Student: The target is a predicted hydrocarbon binding protein from Bacillus: MEQIQFLEKIAEQNVPASSIMLMREWVIPELLRNHSDSVLYWSGKKLARSFPCQTIDDIALFFDRVGFGTLTILSEKSEKLEFQLSGEIVSLRFDLNSEPSYFLEAGFLAEQIQTQKQVICESVFQTKKRGKIVIFTVQWDQKDSI

The starting antibody Fv is: VH: EVQLVQSGPELKKPGASVKVSCKASGYDFIKYSINWVRQAPGQGLEWMGWIQIVFLYITYADDFKGRFVFSLDTSVSTAYLQISSLKAEDTAVYYCERFSPRSNWGQGTLVTVSS VL: DIQVTQSPSSLSASVGDRVTITCITSTDVFTWLNWYQQKPGKVPKLLISGASTLQPGVPSRFSGSGSGTDFTLTISSLQPEDVATYYCLQYLKKPFTFGQGTKVEIK

Predicted complex (target, then binder):
């Protein structure tokens, strides 16, 4: 409860984009070094457990409220979902880094979809630098019910 | 065991107010949204709206914007529905639901509005 | 708002019959559609989540199928205890929308 009330209290405050860019592009990579990908993915799953989303709209709202970007659903096949991430923050990350990491967002999405569909989910991403977008693919096997 | 226990039936006159409670137990209250659903006598289910506790985000369906107010008391894991300026057409059973793939419903609260 | 049209509004069938109930949504809801059962005088109960996922304790004669805009709840062999009103709910986008319900009776 206190974490949620804290987020609502600061929701209308603004900080320079450089605050997020410094943390995501410099500080966190220096702290995590060779473990960055797996730690970020796991941290995304843990973040999702602290802030569960019950629908796709809620996931998109979270992305908007925490500055991850604008998330939209592109398609669903029998055992995968595709999402597009775009927006100003995403564009800035591509301007500053040729290979920005989206493992935090991928882990978050995997865990949220896992809870909503009640199957074990994993997620990968593909950056499209020219379009300044990220495509996430959340995938599961229907036999892996939870 | 997840349980949602609602307050008892209410008999009210037009123009009065009512507050229906929905006490949750058996799970982490803040992690799941609460739906409110209305069922008028002999009618189907109507989604009234939702309180997403994680961000304190409330959505009302259009027909329920105004006189219907959702609220919470997280210290006692309880959700509330308040209806002001009651009308005869507000006569219905009001359900709370923990919205999740496992879905849990309260037993319903009959609110009767009559002269 | 996403419109949800359920058909038929009522049906009467014999024990052992195959029963099919449909929901059609006005826009693509992918698989974000639930099926609920409400027996007479009882509270609603989730039968099927996410279009096709059968909830624990629900008999295997119940199944759900479909995606996008066309969804089906099937009871492969109707039993006396299946007398109820069945509702679908789209939950892709708020406001969530129930179908109007299908009342199932035994002949």
């Amino acid at each position: 409860m206190e974490q949620i009330q804290f987020l609502e209290k600061i929701a209308e405050q603004n900080v320079p984009a450089s605050s997020i860019m410094l943390m995501r592009e410099w500080v966190i990579p220096e702290l995590l070094r060779n473990h960055s990908d797996s730690v970020l993915y796991w941290s995304g799953k843990k973040l999702a457990r602290s802030f569960p989303c019950q629908t796709i709209d809620d996931i998109a709202l979270f992305f908007d409220r925490v500055g991850f970007g604008t998330l939209t659903i592109l398609s669903e096949k029998s055992e995968k979902l595709e999402f597009q991430l775009s927006g100003e923050i995403v564009s800035l990350r591509f301007d500053l880094n040729s290979e920005p990491s989206y493992f935090l967002e991928a882990g978050f999405l995997a865990e949220q979809i896992q809870t909503q569909k009640q199957v074990i989910c994993e997620s990968v991403f593909q950056t499209k630098k020219r379009g300044k977008i990220v495509i996430f693919t959340v995938q599961w096997d229907q036999k892996d019910s939870i | 065991e997840v349980q949602l226990v609602q307050s008892g039936p209410e008999l009210k006159k037009p123009g009065a107010s009512v507050k229906v409670s929905c006490k949750a137990s058996g799970y982490d209250f803040i992690k799941y949204s609460i739906n409110w659903v209305r069922q008028a006598p002999g009618q189907g289910l109507e989604w009234m709206g939702w309180i997403q506790i994680v961000f304190l985000y409330i959505t009302y369906a259009d027909d329920f914007k105004g006189r219907f107010v959702f609220s919470l008391d997280t210290s006692v894991s309880t959700a509330y529905l308040q209806i002001s300026s009651l009308k005869a057409e507000d006569t219905a059973v009001y359900y709370c639901e923990r919205f999740s793939p496992r879905s849990n419903w309260g037993q319903g609260t009959l609110v009767t509005v009559s002269s | 708002d996403i419109q949800v049209t359920q058909s038929p509004s009522s049906l009467s069938a014999s024990v052992g019959d195959r029963v099919t109930i449909t929901c059609i949504t006005s826009t693509d809801v992918f698989t974000w559609l639930n099926w609920y059962q409400q027996k007479p005088g009882k509270v609603p109960k989730l039968l099927i989540s996410g279009a096709s996922t059968l909830q624990p304790g629900v008999p295997s004669r119940f199944s759900g199928s479909g995606s996008g805009t066309d969804f089906t709840l099937t009871i492969s062999s109707l039993q006396p205890e299946d007398v109820a009103t069945y509702y679908c709910l789209q939950y892709l986008k708020k406001p969530f929308t129930f179908g109007q319900g299908t009342k199932v009776e035994i002949k």

Where do they meet?

Tutor: On a mostly helical surface. VH covers a hydrophobic patch around target Ile4, Leu7 and Phe62, VL reaches Ile73 to Glu76 and Lys117, and both grip Gln54 to Asp58. Antibody residues carry a VH or VL label and are numbered sequentially along each chain; unlabelled residues are the target's. All structures and binding effects here are computed, and only experiments could confirm them.

Student: What does VH p.Ser100Asn / VL p.Phe30Ile do?

Tutor: The predicted effect is negative, so the start remains our template, the best design so far. VH Asn100 in CDR-H3 sits closer against Gln54, but VL Ile30 in CDR-L1 meets only Glu76, where the ring also covers Ile73 and Ser75. VH Lys31 loses its hydrogen bonds too. Reduced strand coverage may matter, though neither change is tested alone.

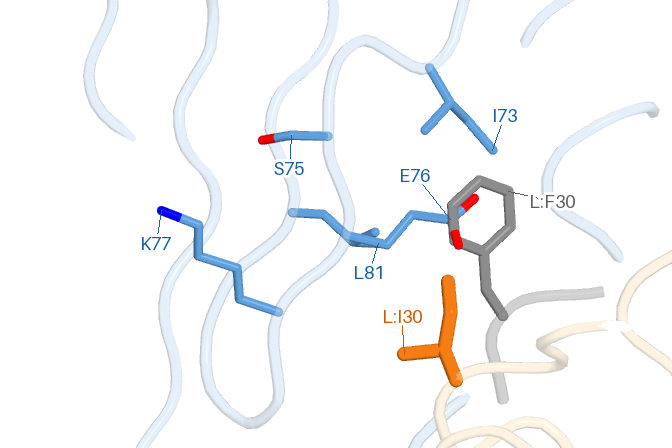
VL p.Phe30Ile, with the old side chain gray, the new one orange, and target residues including Ile73, Ser75 and Glu76 blue. Throughout, dashed lines are the polar contacts of just the one model drawn; the discussion ignores those that don't recur across predictions.

Student: And VH p.Ile30Tyr, in CDR-H1?

Tutor: The predicted effect is neutral, and the template stays. Tyrosine keeps the Ile4 contact and adds packing and a hydrogen bond with Gln3, so extra contacts need not mean a better design.

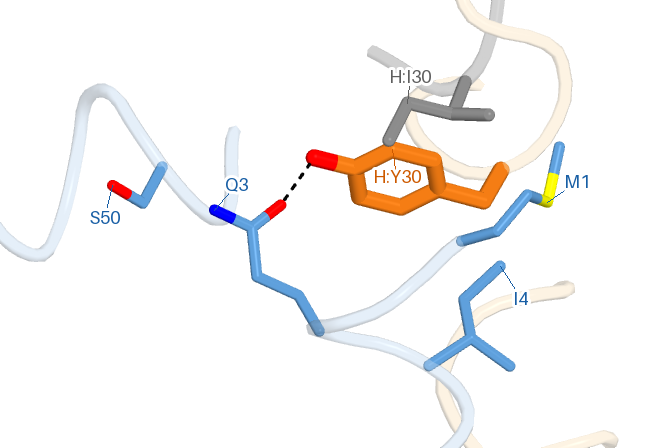
VH p.Ile30Tyr beside target Gln3 and Ile4.

Student: What about VH p.Gln52Asn, in CDR-H2?

Tutor: This design is superior by the score and becomes the template. Glutamine only grazes Asp58, whereas asparagine hydrogen bonds to it. Being one methylene shorter probably puts the same amide at a better distance from the carboxylate.

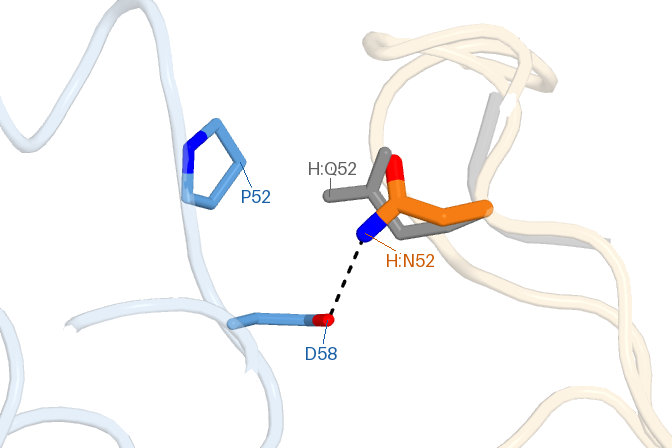
VH p.Gln52Asn with target Pro52 and Asp58.

Student: How does VL p.Leu92His fare?

Tutor: It is inferior by the score and is dropped. The CDR-L3 leucine rests against Ile56 and bonds to Thr55 through its backbone. Histidine merely brushes Asp57 and Ile73, and the bond from VL Trp32 to Gln116 disappears. A polar ring seems a poor substitute beside hydrophobic Ile56.

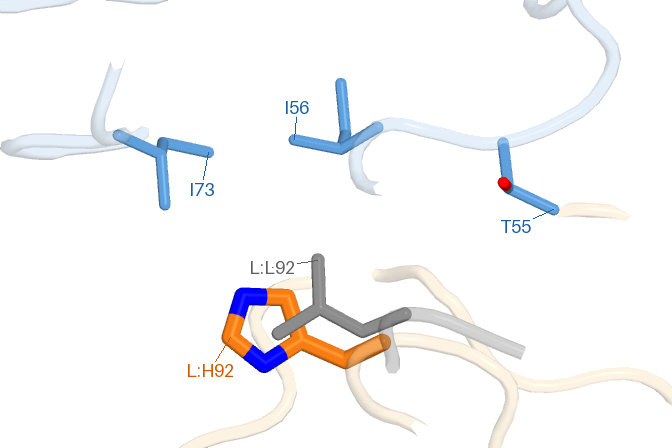
VL p.Leu92His near target Thr55, Ile56 and Ile73.

Student: What happens with VH p.Tyr32Pro / VH p.Ser33Glu?

Tutor: The predicted effect is strongly negative, so the template holds. In CDR-H1, the tyrosine lies against Gln54 and the serine hydrogen bonds to it through both backbone and side chain. Proline makes no lasting contact, glutamate only skims the target, and neighbouring contacts go too. Proline may distort the loop, and glutamate may be repelled by Asp58.

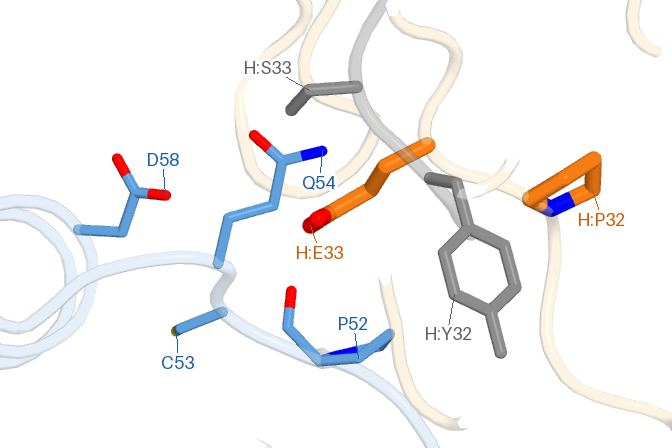
VH p.Tyr32Pro / VH p.Ser33Glu with target Pro52, Gln54 and Asp58.

Student: And VH p.Phe55Leu / VL p.Thr31Ser?

Tutor: The predicted effect is positive, and both enter the template. In CDR-H2, VH Leu55 keeps Leu7 and Phe62, trades Asp58 and Leu61 for Phe51, and bonds to Arg65 through its backbone. VL Ser31 gives up threonine's packing against Glu76 but retains the hydrogen bonds to Glu76 and Lys117. Leucine may fit the hydrophobic patch more easily, but the credit belongs to the pair.

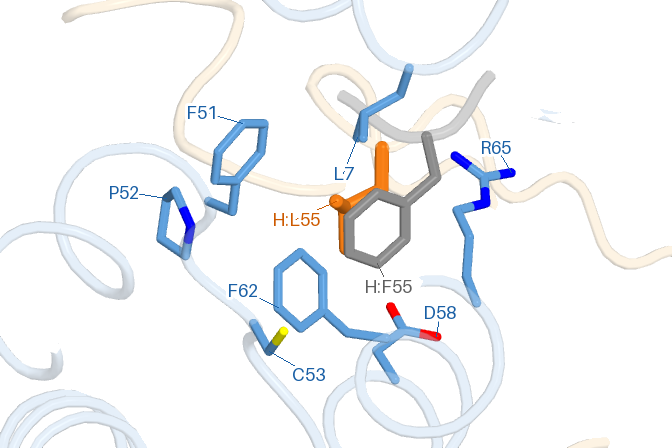
VH p.Phe55Leu among target Leu7, Phe51, Phe62 and Arg65.

Student: What of its neighbour, VH p.Val54Leu?

Tutor: It is about level by the score, so valine stays. Both side chains touch Gln3 and Phe51, and the extra carbon finds no new partner.

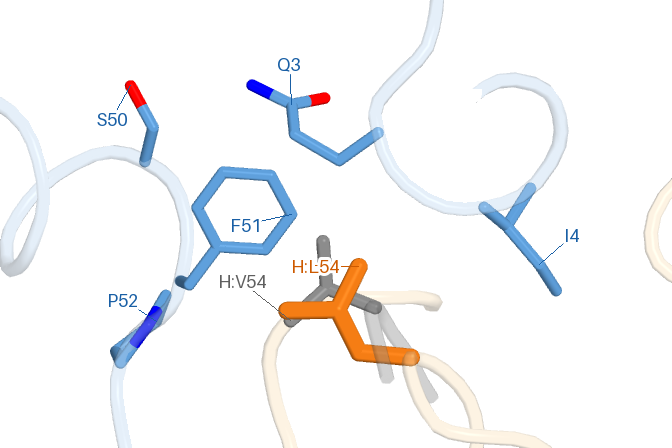
VH p.Val54Leu beside target Gln3 and Phe51.

Student: How about VH p.Lys31Asn?

Tutor: The predicted effect is neutral, leaving the template unchanged. Asparagine loses lysine's hydrogen bond to the Arg49 backbone but keeps the Pro52 contact and its own backbone bond to Gln54. The Arg49 bond therefore looks dispensable.

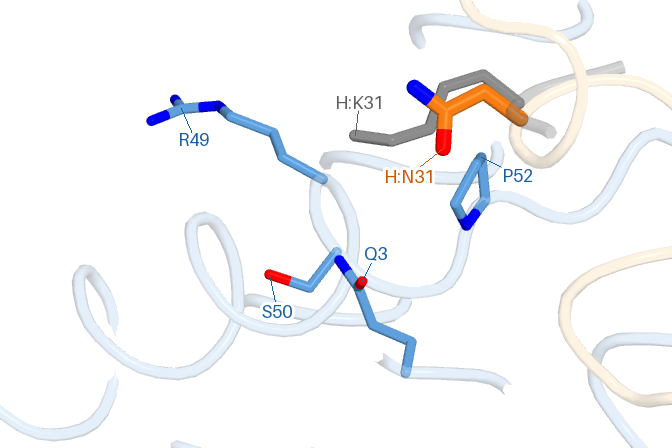
VH p.Lys31Asn near target Arg49 and Pro52.

Student: What does VL p.Ser31Ala do?

Tutor: By the score it is inferior, and serine stays. The backbone bond to Glu76 survives, but the side-chain bonds to Glu76 and Lys117 vanish. Alanine is serine without the hydroxyl, which suggests that group is useful between these opposite charges.

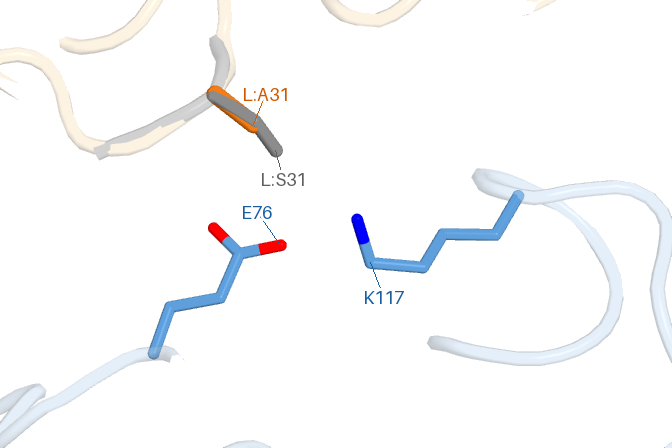
VL p.Ser31Ala with target Glu76 and Lys117.

Student: And VH p.Ser33His / VH p.Tyr57Asp?

Tutor: The pair has a negative predicted effect and is not kept. Histidine still touches Gln54 but hydrogen bonds to Asp58 instead. In CDR-H2, aspartate touches Leu61 but loses tyrosine's bond to that residue's backbone and its Arg65 contact. The salt bridge from VL Lys94 to Asp58 also goes. Another acid may be unwelcome near Asp58, though either change could be responsible.

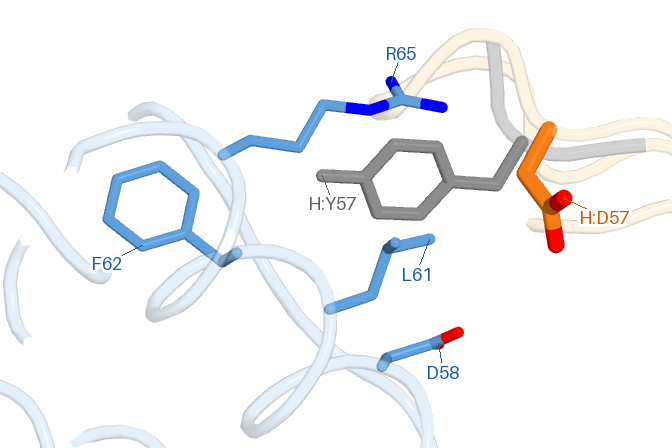
VH p.Tyr57Asp near target Asp58, Leu61 and Arg65.

Student: What about VH p.Ser33His / VL p.Lys94Arg?

Tutor: That design is inferior by the score, so neither is adopted. Histidine here preserves the Gln54 bonds, while arginine in CDR-L3 keeps the Asp58 salt bridge and adds one to Asp57. These contacts do not explain the result. Both designs with VH His33 fall behind, hinting that the position prefers something small.

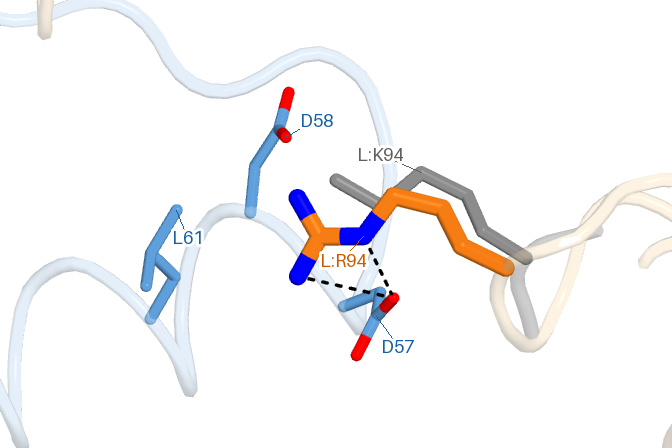
VL p.Lys94Arg beside target Asp57 and Asp58.

Student: How does VH p.Pro101Arg / VL p.Ser31Arg compare?

Tutor: Its predicted effect is negative, and the template stands. In CDR-H3, proline touches Gln116 and Gln118, while arginine shifts to Lys117 and Gln118. VL Arg31 loses serine's side-chain bonds, and VL Trp32 loses hold of Gln116 and Lys117. Added bulk and positive charge around Lys117 are plausible causes.

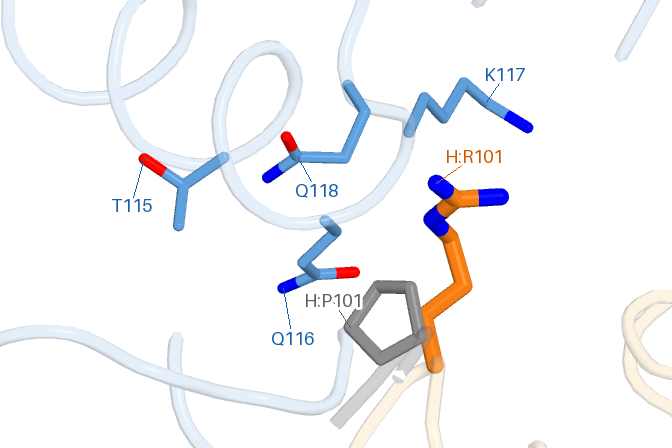
VH p.Pro101Arg with target Gln116, Lys117 and Gln118.

Student: And VL p.Trp32Tyr / VL p.Phe96Tyr?

Tutor: Superior by the score, this becomes the template. VL Tyr32 in CDR-L1 keeps Ile56 but gives up tryptophan's contacts with Leu81, Gln116 and Lys117. VL Tyr96 in CDR-L3 still lies against Thr55 and now hydrogen bonds to it. That new hydroxyl may outweigh the losses, but the two changes are not separated.

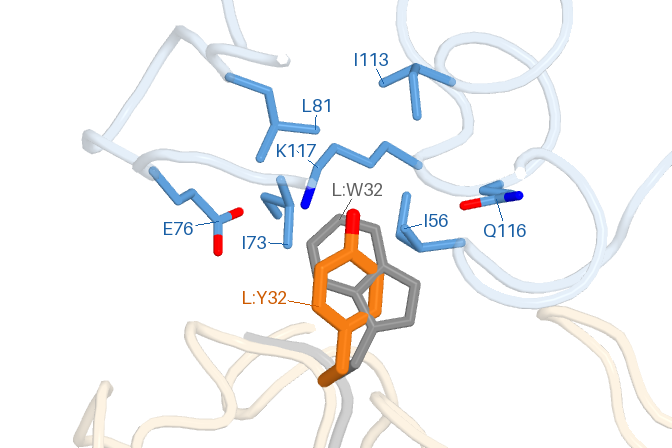
VL p.Trp32Tyr among target Ile56, Leu81, Gln116 and Lys117.

Student: What happens with VH p.Val54Phe / VL p.Ser31His?

Tutor: The predicted effect is strongly negative, and both are discarded. Phenylalanine keeps Phe51 but loses Gln3. Histidine hardly reaches Glu76 and forfeits all of serine's hydrogen bonds, while VH Trp50 loses its bond to Asp58. This fits a need for a small hydroxyl side chain at VL 31, although the larger VH ring may contribute.

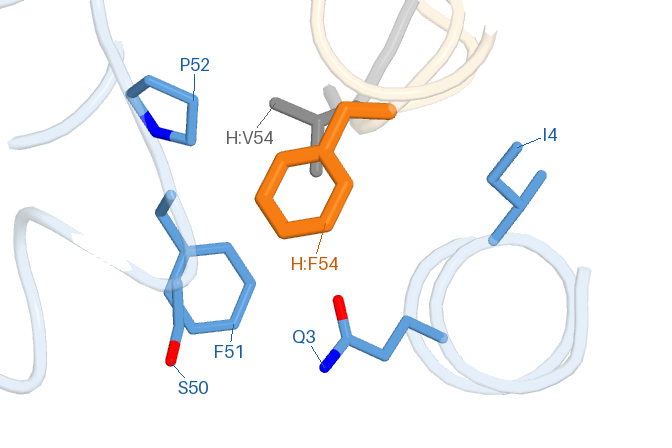
VH p.Val54Phe near target Gln3, Ile4 and Phe51.

Student: Which design is best overall?

Tutor: The one carrying VH p.Gln52Asn / VH p.Phe55Leu / VL p.Thr31Ser / VL p.Trp32Tyr / VL p.Phe96Tyr. It is far superior to the start by the score, and its interface is predicted with confidence: VH: EVQLVQSGPELKKPGASVKVSCKASGYDFIKYSINWVRQAPGQGLEWMGWINIVLLYITYADDFKGRFVFSLDTSVSTAYLQISSLKAEDTAVYYCERFSPRSNWGQGTLVTVSS VL: DIQVTQSPSSLSASVGDRVTITCITSTDVFSYLNWYQQKPGKVPKLLISGASTLQPGVPSRFSGSGSGTDFTLTISSLQPEDVATYYCLQYLKKPYTFGQGTKVEIK

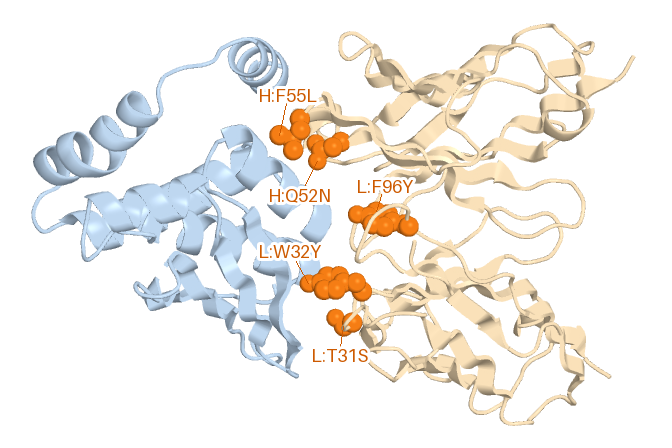
The whole final complex, with the target pale blue, the binder pale orange and side chains that differ from the start as orange spheres.

Student: So what does this target want from a binder?

Tutor: The predictions favor closely fitted polar partners along its central stretch: small VH Ser33 for Gln54, the short amide of VH Asn52 for Asp58, and positive VL Lys94 beside Asp57 and Asp58. They also favor the tyrosine pair at VL 32 and VL 96, against Ile56 and Thr55, and a small hydroxyl side chain at VL 31 for Glu76 and Lys117.

Around these, the preferred design is hydrophobic, with VH Val54 and VH Leu55 on the patch formed by Leu7, Phe51 and Phe62, VL Phe30 along the strand, and leucine retained at VL 92. The predictions argue against removing the VL 31 hydroxyl or putting histidine at VL 92. On the less certain evidence of paired changes, avoid bulk at VH 33 and VL 31, proline at VH 32, acids near Asp58 and arginines around Lys117.